Mutating a nanobody against 4a-hydroxytetrahydrobiopterin dehydratase

The target is 4a-hydroxytetrahydrobiopterin dehydratase from Sphingomonas.

Target sequence: MDIPDGWAASADGKAIDKSFAFADFSEAFGFLTRVAMHAEKIDHHPEFTSVWNKVDFRLTSHDASGVTDRDAALARAIDKLAGQ

Starting nanobody sequence: EVQLQESGGGLVQAGGSLRLSCAASGRISDIARMGWFRQAPGKEREFVAEIIWIGGRKYYADSVKGRFTISRDNAKNTVYLQMNSLKPEDTAVYYCAAKLWFARDYDYWGQGTQVTVSS

Here is the predicted structure of the unmutated complex.
């Protein structure tokens, strides 16, 4: 399974993590809204922390107790949404 | 820069408890996560627990779930590790560490504090 650039293994080894920053809260929240819509469409949802202009993600597949191709796919979608 | 200082290590009998503390200073606003790691003699350093600095979500290694609790005191910029039901295999040097926003790894580490659990 290929983990996208910029995503790192979590400290417990069960997830992949990445942080993003935006110009302000409005941009960060707009980005999160688009991520949420995509996550619902594919039925695979991230954990995240949103603080002002920053968002931190943790992606894992609870039914597998670890990282799967679904997490890698969501990671690629998140990267695309952040860059667009 | 972030500086971390651990305290609270010592000798304890199996079944006992200890509480470790990690005081953070410097550029605290840059911290995204705090964690505890441990290293036993002759072994690689291993993950113990992690707390997301804002919001306080917590993660644990399987070997300590139900026995250890990580927590934070925002007023003191201090993270704790409450260790209950200690076993001889918990014997190690325990390190506090900080991961900053956008870092790939934990880059800031304390000096370590020895925990010894006797049978």
């Amino acid at each position: 399974m290929d983990i996208p650039d910029g995503w790192a293994a979590s400290a417990d080894g069960k997830a992949i993590d990445k942080s993003f920053a935006f110009a302000d809260f409005s941009e960060a929240f707009g980005f999160l809204t688009r991520v949420a819509m995509h996550a619902e469409k594919i039925d695979h949802h991230p954990e995240f922390t949103s603080v002002w202009n920053k968002v931190d993600f943790r992606l894992t597949s609870h039914d597998a107790s670890g990282v799967t191709d679904r997490d890698a796919a969501l990671a690629r979608a998140i990267d695309k949404l952040a860059g667009q | 820069e972030v500086q971390l200082q651990e305290s609270g290590g010592g000798l304890v009998q199996a079944g006992g408890s200890l509480r470790l503390s990690c005081a953070a200073s410097g550029r605290i606003s840059d911290i995204a996560r705090m964690g505890w790691f441990r290293q036993a003699p002759g072994k690689e350093r291993e993950f113990v627990a992690e707390i997301i600095w804002i919001g306080g979500r917590k993660y644990y290694a399987d070997s300590v779930k139900g026995r250890f609790t990580i927590s934070r005191d925002n007023a003191k910029n201090t993270v704790y590790l409450q260790m209950n039901s200690l076993k001889p295999e918990d014997t190690a040097v325990y390190y506090c560490a900080a991961k900053l926003w956008f870092a790939r790894d934990y880059d800031y580490w304390g000096q370590g504090t020895q925990v010894t659990v006797s049978s």

All structures and binding effects here are computed predictions that only experiments could confirm.

1. Problem: Is it good or bad for predicted binding to change the nanobody's S to Y at position 29 and R to V at position 33? Solution: Bad, so the parent sequence stays. In the binder's CDR1, S29 only grazes target K54, but R33 forms salt bridges with target D17 and D56. The mutant cannot be placed reliably on the target. Losing the positive charge that matches those aspartates is a likely cause, though neither mutation is tested alone.

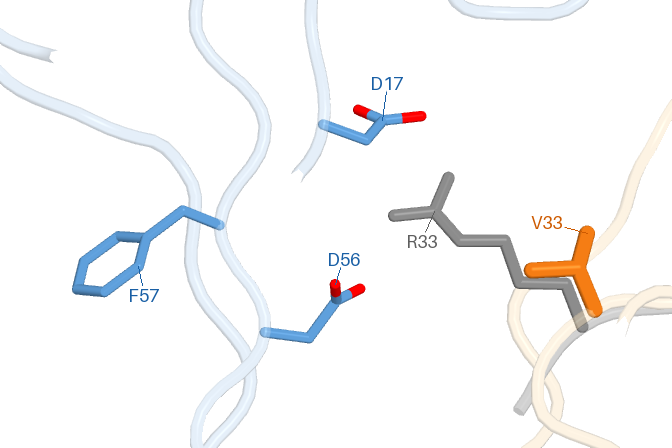
R to V at position 33 near target D17, D56 and F57, with the old side chain gray, the new one orange and target residues blue. The close-ups each come from a single predicted structure, whose polar contacts are dashed; the text counts only contacts that most of the models share.

2. Problem: Relative to the parent sequence, is the mutant with R to H at position 104 predicted to bind more tightly or more loosely? Solution: Neither, and it is not kept. The CDR3 arginine skims target G6, W7 and A8, while histidine rests against A8. A long, positive side chain appears unnecessary beside this uncharged stretch.

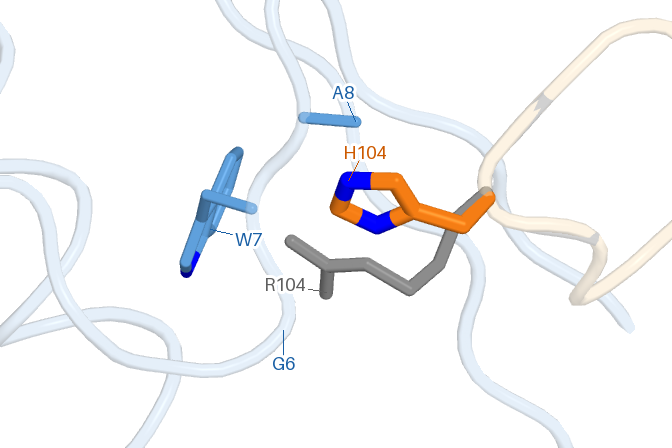
R to H at position 104, beside target G6, W7 and A8.

3. Problem: Should we expect a better binder from M to V at position 34, I to V at position 52, F to G at position 102 and D to G at position 107? Solution: No, a roughly equivalent one, so the parent sequence stands. Binder positions 34 and 107 make no lasting contact either way, and position 52 still brushes target T49. The ring of binder F102 lies against target S19, F20, A21 and K54. Glycine gives up that packing but makes a backbone hydrogen bond to S19, which may compensate.

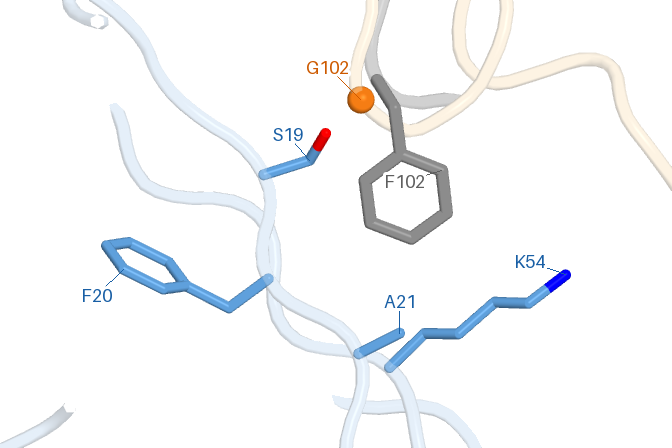
F to G at position 102, with target S19, F20, A21 and K54.

4. Problem: Does predicted affinity go up or down with R to F at position 33, Y to V at position 59, W to L at position 101 and F to Y at position 102? Solution: Down, and we keep the parent sequence. There, binder R33 pairs with the target's aspartates, Y59 hydrogen-bonds to target E47, W101 covers target S19 and K54 through D56, and F102 packs alongside. The mutant yields no trustworthy complex. Lost charge, a lost hydrogen bond or altered aromatic packing could each contribute.

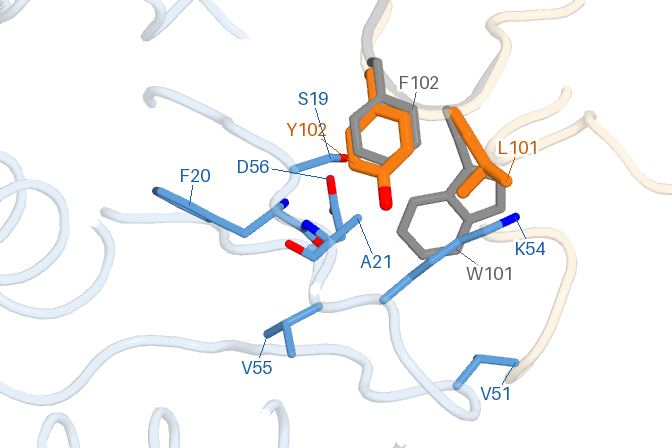
F to Y at position 102 and W to L at position 101, overlaid on the parent sequence's pose near target S19 to A21, V51 and K54 to D56.

5. Problem: Good or bad for modelled binding: F to S at position 102? Solution: Bad, so phenylalanine stays. Small, polar serine cannot reproduce the ring's packing against target S19, F20, A21 and K54, and no convincing binding arrangement emerges. Yet mutant 3 tolerates glycine here, so ring loss is not the whole explanation. Glycine's flexibility, or the accompanying mutations, may allow an adjustment that serine alone does not.

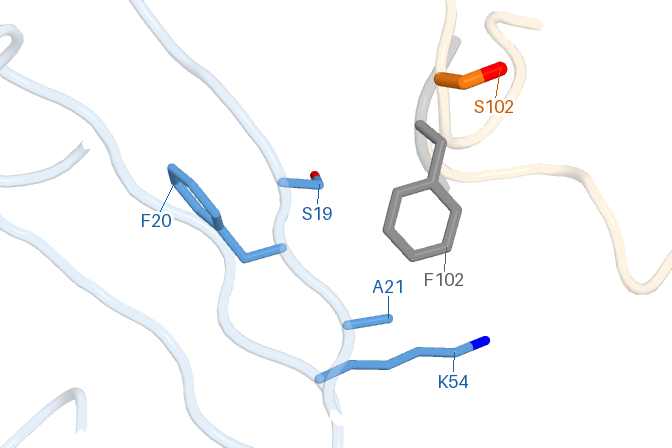
F to S at position 102, with target S19, F20, A21 and K54.

6. Problem: With E to V at position 50 and W to K at position 101, is binding expected to be tighter or looser? Solution: Looser, and both mutations are dropped. Binder E50 only brushes target A11, whereas W101 spreads across target strand residues S19, K54, V55 and D56. The mutant's placement is uncertain. Lysine plausibly substitutes poorly for a broad ring, especially beside the target's positive K54, though the valine may also matter.

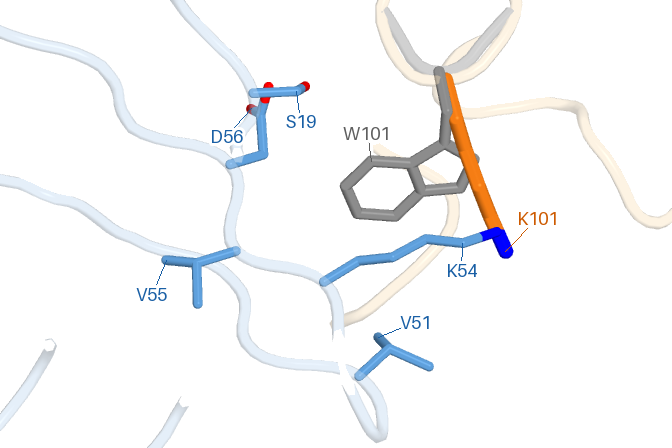
W to K at position 101, overlaid on the parent sequence's pose near target S19, V51 and K54 to D56.

7. Problem: Would S to A at position 29, R to N at position 57, Y to L at position 59 and R to H at position 104 give a better predicted binder? Solution: No, a comparable one, which is not adopted. Binder N57 holds target E47 by a hydrogen bond in place of a salt bridge, and L59 meets target D12 where tyrosine meets E47 and R58. Binder A29 loses a faint touch on target K54, H104 leans on target A8, and E50 gains a salt bridge to target R58. Gains and losses seem to cancel.

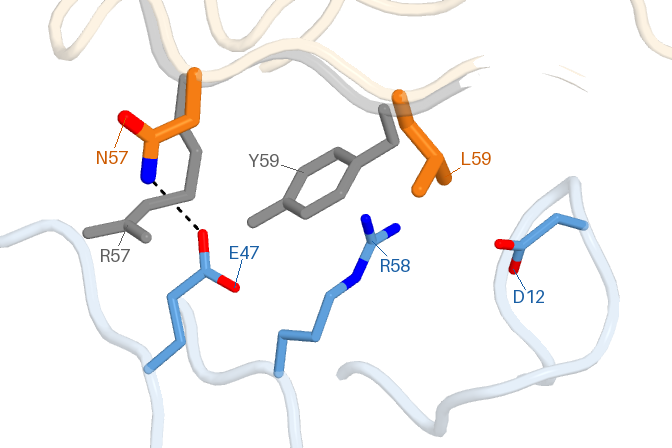
Y to L at position 59 and R to N at position 57, with target D12, E47 and R58.

8. Problem: Does I to L at position 52 push computed affinity up or down? Solution: Far up, and this mutant becomes the parent sequence. Both isomers merely graze target T49, so the direct contact does not explain the gain. Elsewhere, binder E50 gains a salt bridge to target R58, and W101 extends its packing to target V51. The different branching of this CDR2 side chain may let its neighbours settle better.

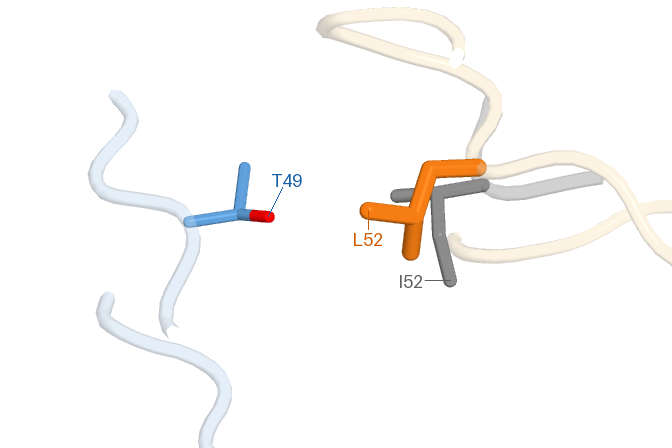
I to L at position 52, beside target T49.

9. Problem: Good or bad for predicted binding: S to N at position 29, R to K at position 33, L to N at position 52 and F to W at position 102? Solution: Very bad, and none is kept. No dependable complex is found, so we reason from the old contacts. Lysine may not reproduce the bridge from binder R33 to target D56, and tryptophan may crowd target S19 through A21. The asparagines replace light contacts with target K54 and T49, and the blame cannot be divided.

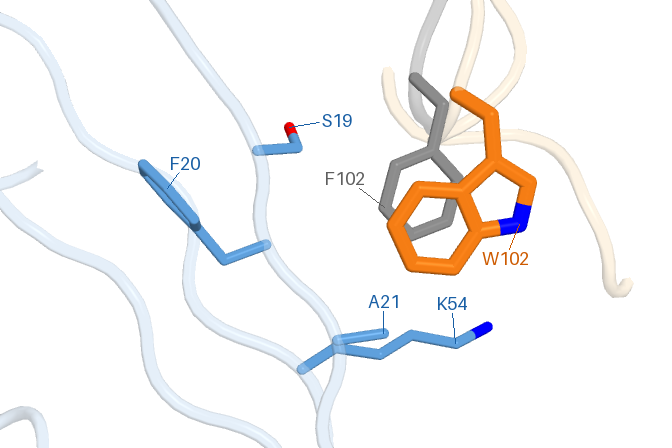
F to W at position 102, with target S19, F20, A21 and K54.

10. Problem: Is the mutant with R to S at position 57 and W to F at position 101 modelled as tighter or looser than the parent sequence? Solution: Looser, so it is set aside. Serine loses the salt bridge to target E47. The smaller ring at position 101 keeps target S19 and K54 but gives up V51, V55 and D56, and binder F102 also slips off target K54. Reduced aromatic coverage is a plausible cause, though this pair does not isolate it.

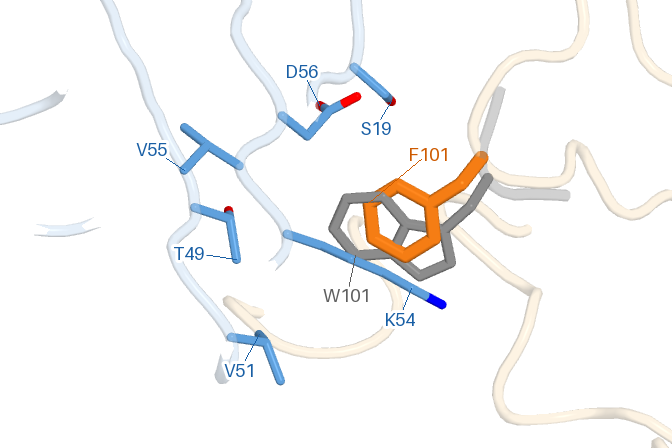
W to F at position 101, with target S19, T49, V51 and K54 to D56.

11. Problem: Should ordering L to W at position 52, Y to V at position 59, K to R at position 99 and R to S at position 104 get us a better binder? Solution: No, a far worse one is predicted, and the parent sequence remains. The mutant has no well-defined position on the target. Tryptophan may be too bulky near target T49, and valine cannot supply tyrosine's hydrogen bond to target E47. Binder K99, near target D17, and R104, against target A8, change too, so the cause stays open.

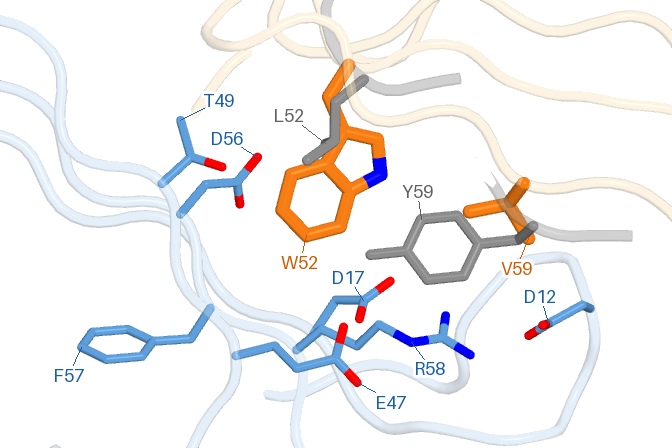
L to W at position 52 and Y to V at position 59, with target residues including E47, T49 and R58.

12. Problem: Which way does predicted affinity move with R to Y at position 33, I to Y at position 54, Y to G at position 59 and Y to A at position 106? Solution: Sharply down, so nothing carries forward. In the parent sequence, R33 bridges to target D56, I54 rests on target V51, Y59 engages target E47 and R58, and Y106 skims target A11. Removing charge pairing and reshaping so much packing together may explain why no reliable fit remains.

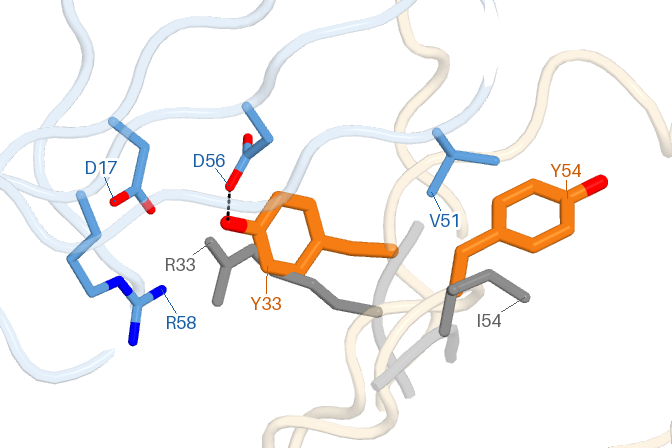
R to Y at position 33 and I to Y at position 54, with target D17, V51, D56 and R58.

13. Problem: Good or bad for computed binding: L to V at position 52 with R to A at position 57? Solution: Very good, giving a new parent sequence. Valine sits against target T49, which leucine hardly reaches, and binder F102 gains a backbone hydrogen bond to target S19. Alanine abandons the salt bridge to target E47, so that bridge is dispensable here. Smaller side chains may allow closer seating, but valine also appears in mutant 3 without a gain, so we cannot credit it alone.

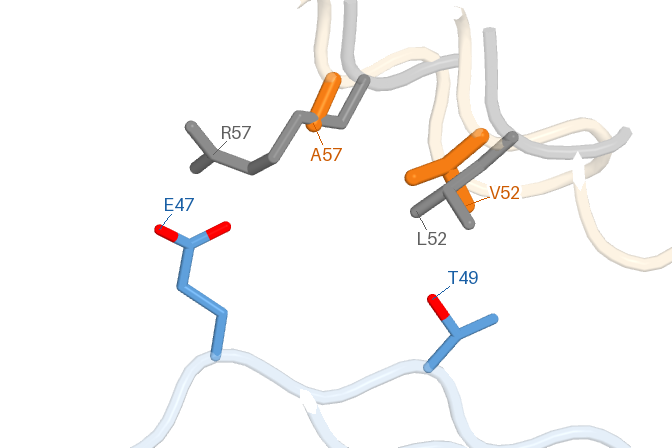
R to A at position 57 and L to V at position 52, with target E47 and T49.

14. Problem: Do we expect tighter or looser binding from R to H at position 33, E to Q at position 50, Y to D at position 59 and R to T at position 104? Solution: Much looser, and the parent sequence is retained. Binder R33 pairs with target D17 and D56, and binder E50 with target R58, and both become largely neutral. Aspartate at position 59 could repel target E47, while the arginine resting on target A8 is gone. The mutant has no credible placement, consistent with spoiled charge matching.

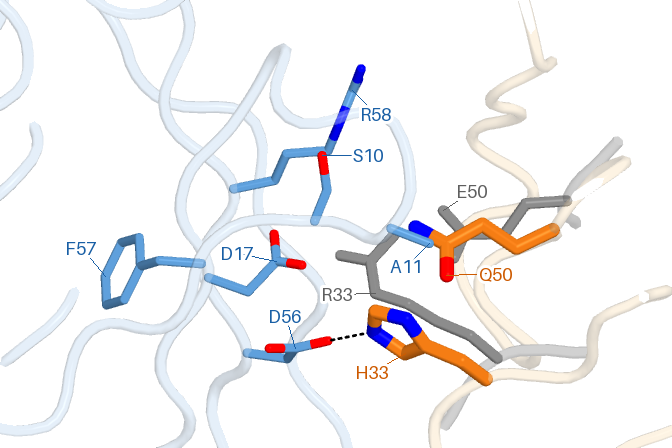
R to H at position 33 and E to Q at position 50, with target residues including D17, D56 and R58.

15. Problem: Would I to T at position 28, A to L at position 32, I to A at position 54 and R to S at position 104 give a better predicted binder? Solution: Yes, and all four enter the parent sequence. Binder L32 reaches target D56, where alanine makes no lasting contact. Binder A54 and S104 ease off target V51 and A8 respectively, and position 28 stays off the interface. The added CDR1 packing may outweigh those losses, or the trimming may itself help.

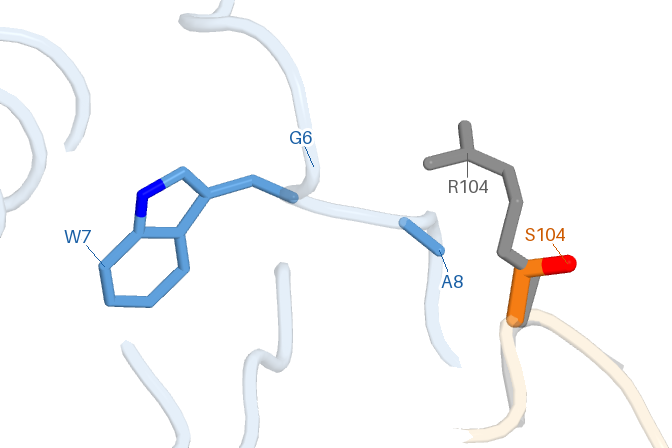
R to S at position 104, beside target G6, W7 and A8.

16. Problem: Do W to F at position 101 and S to G at position 104 raise or lower modelled affinity? Solution: They lower it greatly and are discarded. Phenylalanine keeps target V51, K54 and D56 but loses T49 and V55, while position 104 grazes target A8 either way. A new salt bridge from binder D30 to target K54 and packing of binder L32 against target T49 do not make up the difference. As in mutant 10, the smaller ring is the likelier cause.

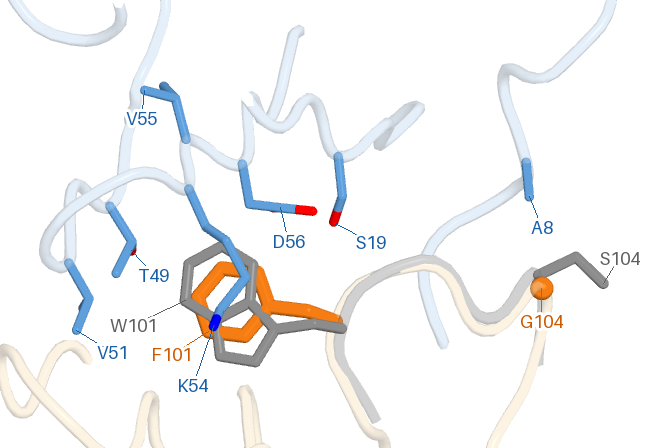
W to F at position 101 and S to G at position 104, with target residues including A8, T49, V51 and K54 to D56.

17. Problem: Good or bad for predicted binding: E to K at position 50, A to P at position 54, K to R at position 99 and S to N at position 104? Solution: Very bad, so the parent sequence holds. Binder E50 and K99 form salt bridges with target R58 and D17 respectively, while positions 54 and 104 touch only lightly. The mutant's binding geometry is unresolved. Lysine facing target R58 suggests repulsion, although proline could also distort CDR2 and arginine may fit poorly at position 99.

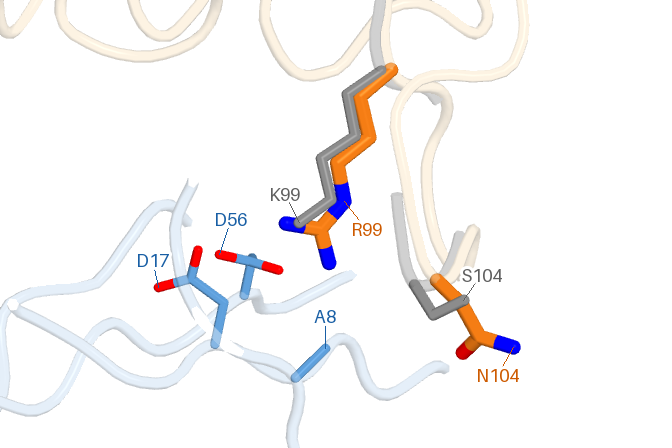
S to N at position 104 and K to R at position 99, overlaid on the parent sequence's pose near target A8, D17 and D56.

18. Problem: Relative to the parent sequence, is E to Q at position 50 predicted to tighten or loosen binding? Solution: To loosen it, so glutamate stays. Glutamine has a similar shape but no charge, and the salt bridge to target R58 gives way to glancing contacts with target A11, D12 and R58. Binder R33 no longer sits close to the like-charged R58, but that relief is apparently too small. This single mutation points to the value of the negative charge.

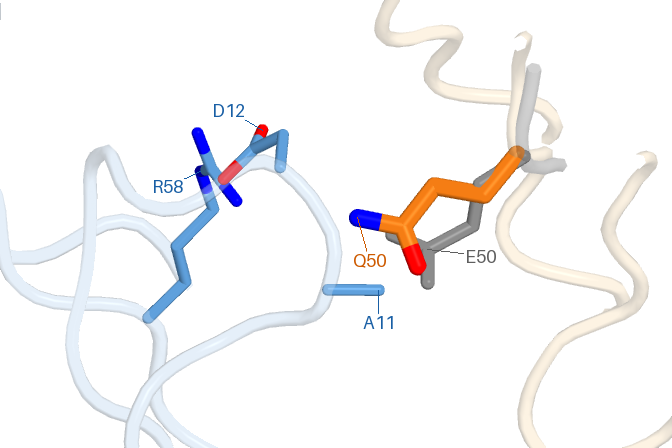
E to Q at position 50, with target A11, D12 and R58.

The best design overall is mutant 15, which has a confidently modelled interface and is predicted to bind far better than the start. It carries I to T at position 28, A to L at position 32, I to V at position 52, I to A at position 54, R to A at position 57 and R to S at position 104.

Final sequence: EVQLQESGGGLVQAGGSLRLSCAASGRTSDILRMGWFRQAPGKEREFVAEIVWAGGAKYYADSVKGRFTISRDNAKNTVYLQMNSLKPEDTAVYYCAAKLWFASDYDYWGQGTQVTVSS

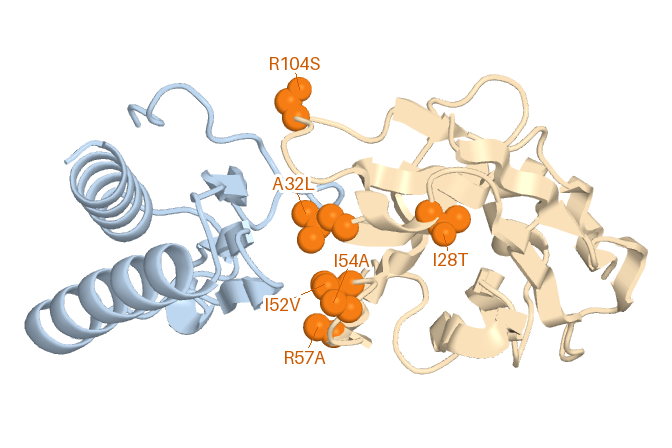
The whole final complex, with the target pale blue, the binder pale orange and side chains that differ from the start as orange spheres.

What does this target want from a binder? The predictions favor matched charges across its strands: binder R33 against target D17 and D56, binder K99 against target D17, and binder E50 against target R58. They also favor broad rings in CDR3, with W101 over target T49, V51 and K54 through D56, and F102 along target S19 through A21. Binder Y59 adds a hydrogen bond to target E47, though leucine is tolerated there in one combination. In the binder's framework, F37 and F47 rest on the target loop at A11 and D62 pairs with target K14, but no mutant tests them.

Around this core, the predictions favor an aliphatic residue at position 52 and, as parts of combinations, leucine at 32 and small side chains at 54, 57 and 104. They argue against neutralizing position 50 or putting serine at 102. Every mutant that replaces R33 or W101 also fares worse, always alongside other mutations, so both are best left in place.